The target is small ribosomal subunit protein uS7c from Staurastrum punctulatum.

Target sequence: MSRRSTNEGRLTRPNPVYRNRLVNMLVNIILKNGKKSVAYRILHEAMKTIQQKTKKNPLAVVRQAIRRVTPNVAVKARRRGGSTYQVPVEIKPDQGKALAVRWILAAARKRPGRSMAFKLSYELMDAARQTGNAIRKREETHRMAEANKAFAHYR

Starting binder: DLIPYLVLLAMIAIGFMPDSDADDFIRDLERLKEIAEEEGDDEAKEDVSEAISIAKALRELSQ

The predicted pose of the binder on its target:
Amino acid sequence: MSRRSTNEGRLTRPNPVYRNRLVNMLVNIILKNGKKSVAYRILHEAMKTIQQKTKKNPLAVVRQAIRRVTPNVAVKARRRGGSTYQVPVEIKPDQGKALAVRWILAAARKRPGRSMAFKLSYELMDAARQTGNAIRKREETHRMAEANKAFAHYR
Amino acid sequence: DLIPYLVLLAMIAIGFMPDSDADDFIRDLERLKEIAEEEGDDEAKEDVSEAISIAKALRELSQ
């Protein structure tokens, strides 16, 4: 019966001065180094390409790409008895997302094409569909961890 | 809402940064988290906290 339109939240909106300040601080943090504003421009152009090609919310595509590239396990070199072993280790969620970001950027850089923005957009779209070089890197990493599971006790 | 979008951009932009700039960037994000806490904006705080954690992890990976 009652619709959610009765939420008087429109009359108690968040403080717009605070929200504008927060957004401006975030933008300034991203652009603080003038040369690094290239990264923001690359991402913005990539997201516009994703919108055009998929007709989906580009933020959702990027989030799904990161989620699908995020590894659960990797290998780390461990020393035992003077020897070094590739030991499988579980990856914490935030460390996994960091690896995913790094792998997506590296994979994008390797793509043919004139602009980093287009290369990044295609890698992100592929990763969201569980294909592309970042996904292959994740799969290779999981295979390496499985192949070395006998060394898990050296963690 | 622009905050989660800008936080996602910040996380990816760190991938383009040298380590010294990434450290400054993390300190700026921690200050932003403090402001969100003071304002009681739990959603912004959680988004910024995730960005900080991922930025620190990216920083460690470059070593």

Nothing here was measured; every structure and outcome is a computed prediction.

## Design 1: I3M

Is I3M likely to make the binder stickier toward the target?

Prediction: No, likely about the same. In the binder's first helix, I3 rests against target L22 and V23. Methionine keeps L22 and trades V23 for L26, apparently an even exchange of hydrophobic contacts. The starting binder remains the parent sequence, the best so far.

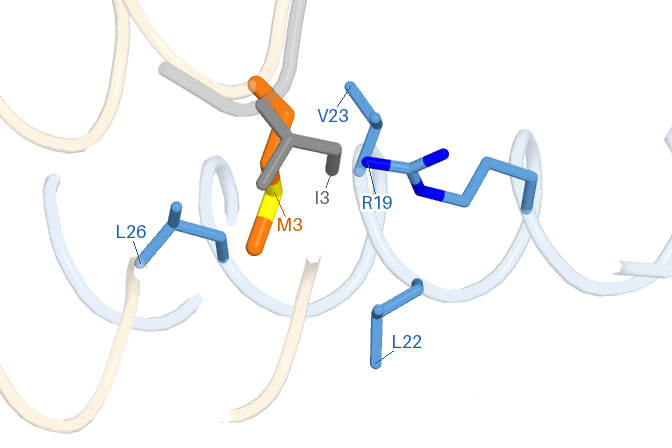
I3M, with the old side chain in gray, the new one in orange, and target R19, L22, V23 and L26 in blue. These views use one predicted model apiece and draw its polar contacts as dashes; a bond that most other predictions lack is treated as absent in the text.

## Design 2: D28T

How does D28T affect the thermodynamic favourability of binding?

Prediction: It is essentially unaffected. On helix 2, threonine still touches target I29 but gives up the aspartate's salt bridge to K32, while binder F16 gains target I42. The bridge may be dispensable, or its loss offset. The parent sequence keeps D28.

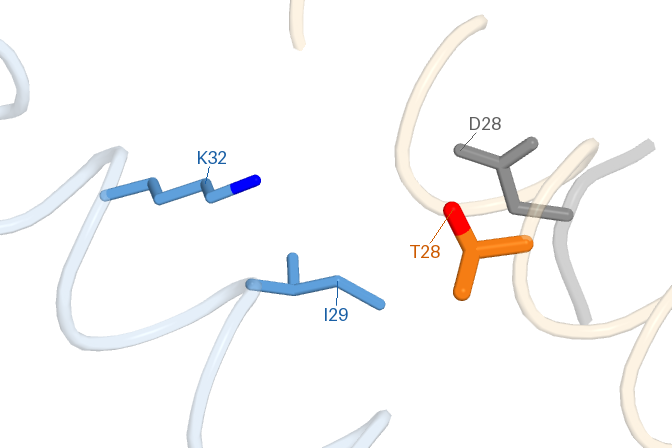
D28T beside target I29 and K32.

## Design 3: A13M

If the A13M variant were made, would it lose grip on the target?

Prediction: No, its grip is expected to tighten. The small alanine in helix 1 only grazes target A39 and L43, whereas methionine settles against I30. Binder F16 also picks up target I42. The longer side chain probably covers hydrophobic surface that alanine cannot reach. A13M joins the parent sequence.

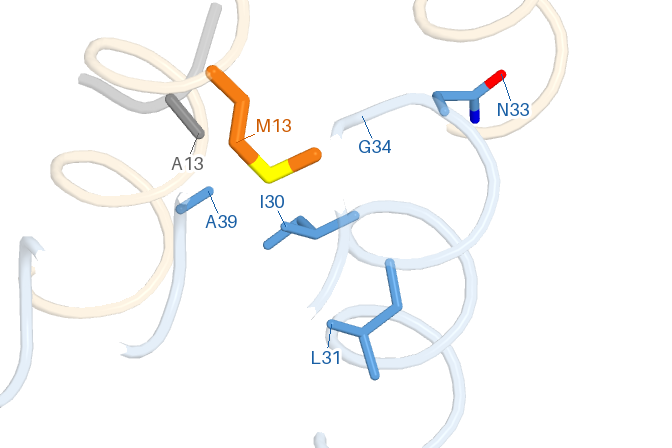
A13M among target I30, N33 and A39.

## Design 4: L8M

What consequence does L8M have for binding?

Prediction: Modelled binding becomes much stronger. Leucine at this helix 1 position contacts target V62; methionine reaches L59, R63 and I66 as well. Its flexible, unbranched chain plausibly follows this target helix more closely. Meanwhile, a backbone hydrogen bond to target R102 passes from binder L58 to L61. L8M is carried forward.

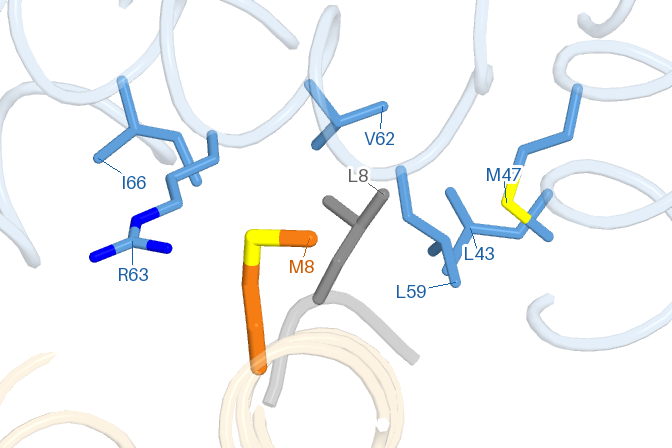
L8M with target L59, V62, R63 and I66.

## Design 5: E50R and S53T

Are E50R and S53T together likely to make the binder stickier?

Prediction: No, likely little changed. On helix 3, E50 pairs with target K97 but also sits near the negative D94. Arginine removes both the attraction and the repulsion, which may cancel out. T53 stays against target D94 without serine's hydrogen bond. Neither mutation is kept.

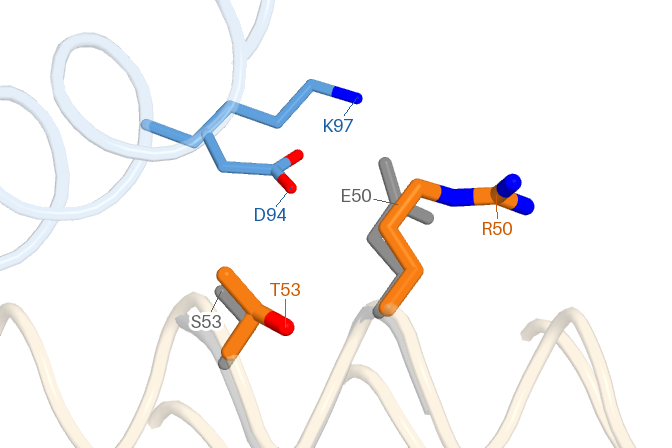
E50R and S53T near target D94 and K97.

## Design 6: A36F

How is the favourability of binding affected by A36F?

Prediction: It goes down. A36, in helix 2, lightly brushes target Y18. Phenylalanine lies against target L22, but binder L61 loses its backbone hydrogen bond to target R102. Accommodating the ring may disturb the fit elsewhere. Alanine stays.

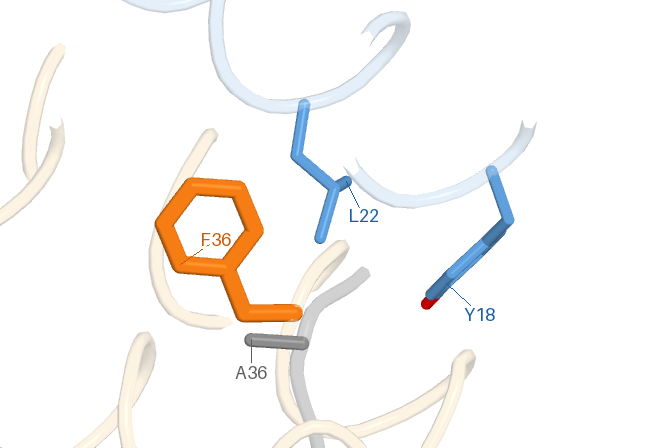
A36F beside target Y18 and L22.

## Design 7: I54L and L58K

Would a variant carrying I54L and L58K lose grip on the target?

Prediction: Yes, its computed grip loosens sharply. In helix 3, position 54 keeps target A98 and exchanges D94 and K97 for V101. Binder L58 covers target A98 and V101, whereas lysine finds no lasting partner. A charge probably suits this nonpolar patch poorly, though the two mutations cannot be judged separately. Both are dropped.

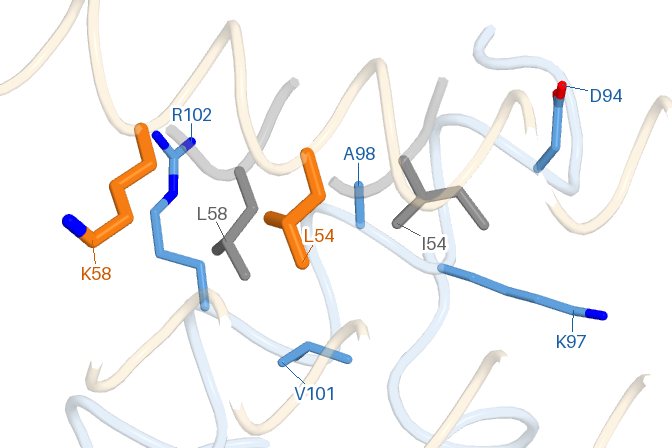
I54L and L58K facing target D94, K97, A98 and V101.

## Design 8: M8I and E30R

What do M8I and E30R do to binding?

Prediction: Binding is expected to weaken. Isoleucine retains target R63 but lets go of L59, V62 and I66. Binder position 30, on helix 2, makes no stable contact in either form. The loss of methionine's reach is therefore the likelier cause, consistent with design 4. The parent sequence stands.

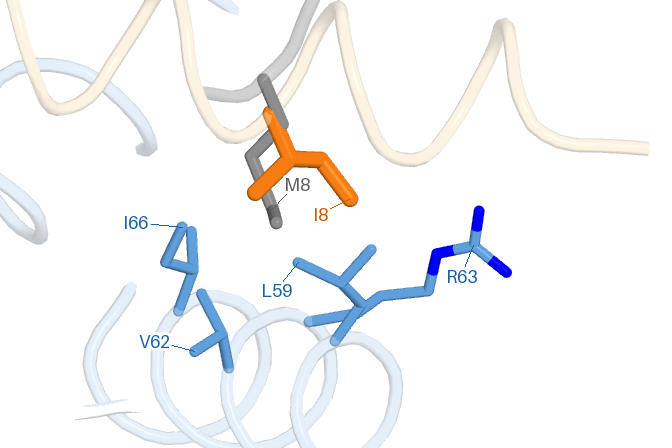
M8I with target L59, V62, R63 and I66.

## Design 9: A44D

Is A44D likely to make the binder stickier?

Prediction: No, likely less sticky. A44, in helix 3, scarcely meets target R19 and L22. Aspartate presses against both and forms salt bridges to target R3 and R19, while binder D41 loses its own bridge to R19. The new pairs may not repay that loss and the cost of removing water from a charge beside leucine. A44D is set aside.

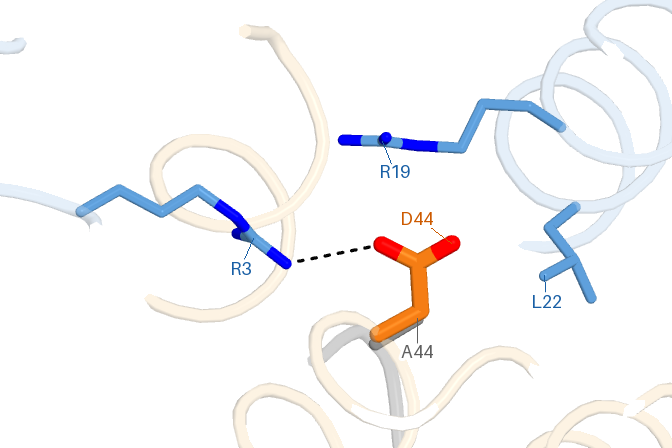
A44D among target R3, R19 and L22.

## Design 10: L9I and L58M

How do L9I and L58M affect the thermodynamic favourability of binding?

Prediction: It goes up. In helix 1, position 9 keeps target I30 and L43 and swaps M47 for L59. M58 preserves leucine's contacts with target A98 and V101 and takes over from binder L61 both the packing and the backbone hydrogen bond with target R102. Either hydrophobic replacement could be improving the fit. Both enter the parent sequence.

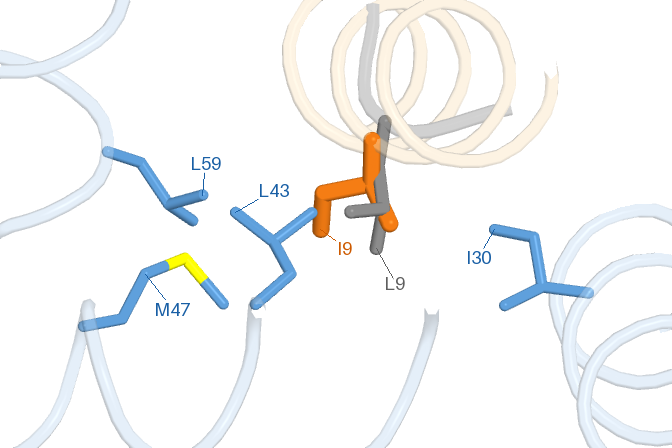
L9I with target I30, L43, M47 and L59.

## Design 11: A44W

If the A44W variant were made, would it lose grip?

Prediction: Yes, its predicted grip loosens greatly. Where alanine makes only glancing contact, tryptophan leans on target L22 and L26, but binder D21 and D24 both lose target K36. Together with A44D, this suggests that position 44 needs to be small. Alanine is retained.

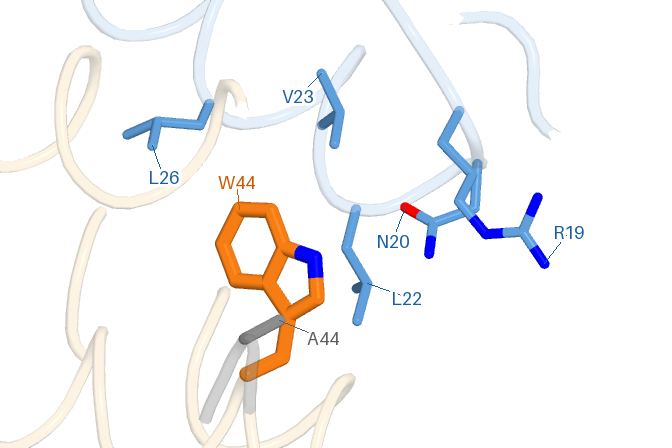
A44W near target R19, L22 and L26.

## Design 12: L6W and R59Y

What consequence do L6W and R59Y have for binding?

Prediction: Computed binding becomes much weaker. L6, in helix 1, nestles among target L26, V27 and I30; tryptophan holds only L26. On helix 3, Y59 loses arginine's faint contact with target R102. The binder shifts, and its I3, I9 and I12 each lose a contact. The bulky tryptophan may be unseating helix 1, although it is not tested alone. Neither mutation is kept.

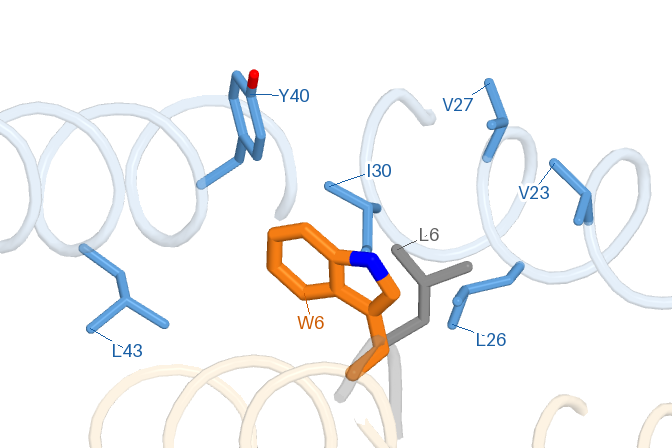
L6W with target L26, V27 and I30.

## Design 13: G15Y

Is G15Y likely to make the binder stickier toward the target?

Prediction: No, likely far less sticky. The backbone of G15, in helix 1, hydrogen-bonds to target R102. Tyrosine instead lies against R102 and L105 and hydrogen-bonds to R109. However, binder I9, I12 and F16 lose target L59, I66 and L120, respectively, suggesting that the ring props the helix away. Glycine stays.

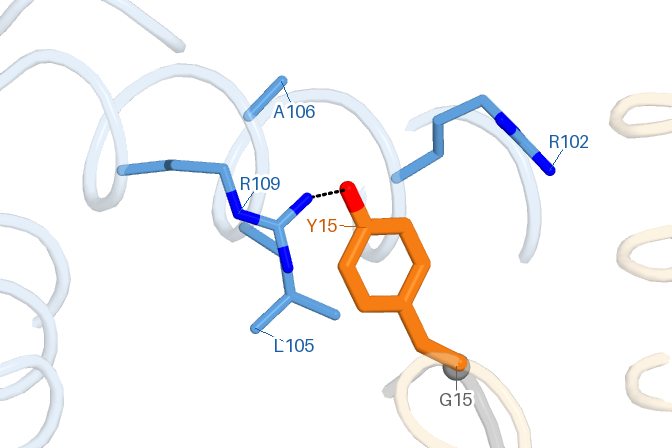
G15Y beside target R102, L105 and R109.

## Design 14: D1W and I35D

What happens to the favourability of binding with D1W and I35D?

Prediction: It falls steeply. At the binder's N-terminus, tryptophan forfeits the salt bridge from D1 to target R19 and finds no steady replacement. In helix 2, D35 still touches target M25, but puts a charge against a nonpolar side chain. Either change could be costly, and both are discarded.

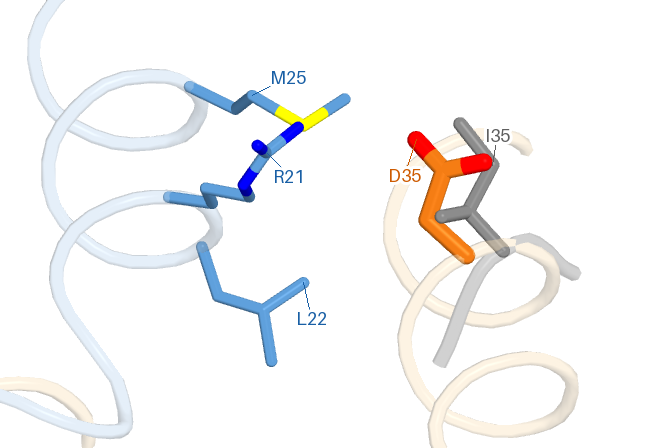
I35D near target R21, L22 and M25.

## Design 15: V7L and M11I

Would a variant with V7L and M11I lose grip on the target?

Prediction: No, its modelled grip tightens. Both positions lie in helix 1. V7 only skims target L26, and the longer leucine makes firm contact. Position 11 remains marginal, brushing target V101 but no longer I66. The contacts point toward V7L, without excluding a role for M11I. Both are carried forward.

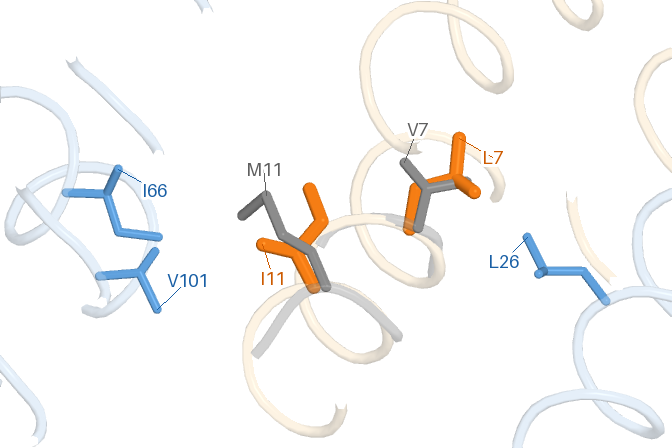
V7L and M11I with target L26, I66 and V101.

## Design 16: Y5F and L7R

What consequence do Y5F and L7R have for binding?

Prediction: Binding is expected to become much weaker. In helix 1, F5 keeps tyrosine's contact with target L59 and adds M47. R7 abandons target L26 and approaches the positive R63. Lost packing and charge repulsion at position 7 are plausible causes, though Y5F may contribute. The parent sequence is unchanged.

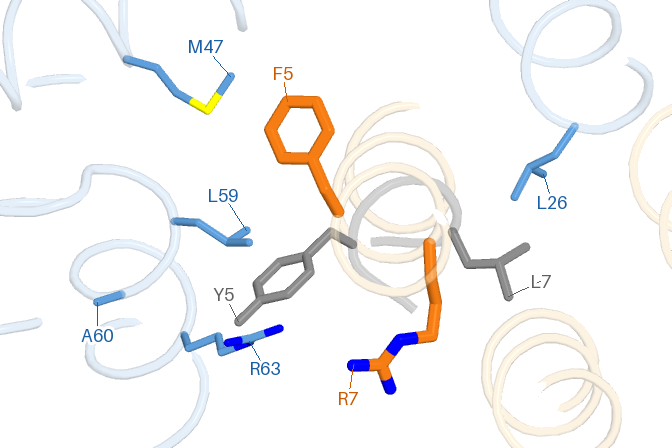
Y5F and L7R among target L26, M47, L59 and R63.

## What the target wants

Design 15 is the overall best, predicted to bind far better than the start. It carries V7L, L8M, L9I, M11I, A13M and L58M.

Final binder: DLIPYLLMIAIIMIGFMPDSDADDFIRDLERLKEIAEEEGDDEAKEDVSEAISIAKAMRELSQ

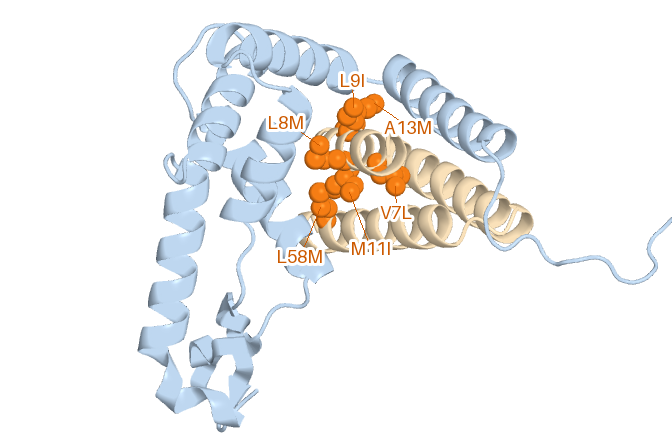
The final complex, with the target in pale blue, the binder in pale orange and the mutated side chains as orange spheres.

The predictions favor a broad hydrophobic face on binder helix 1. Aliphatic residues at 6, 7, 9 and 12 cover target L26, V27, I30, L43, L59 and I66, while binder F16 reaches target L105, M116 and L120. The clearest individual gains come from methionine at 8, against the target helix spanning L59 to I66, and at 13, beside target I30.

On the other helices, the favored design keeps binder F25, L32 and I35 against the target's M25 to I30 stretch, and nonpolar residues at 54, 58 and 61 around target A98. Acidic binder residues at 24, 28, 39, 41, 43 and 50 meet target lysines and arginines, though those at 28 and 50 appear replaceable.

Finally, the predictions favor keeping binder G15, A36 and A44 small, since the larger residues tried there gain local contacts while losing others. With less certainty, because these mutations come in pairs, they also argue against tryptophan at 6 and charges at 7, 35 and 58.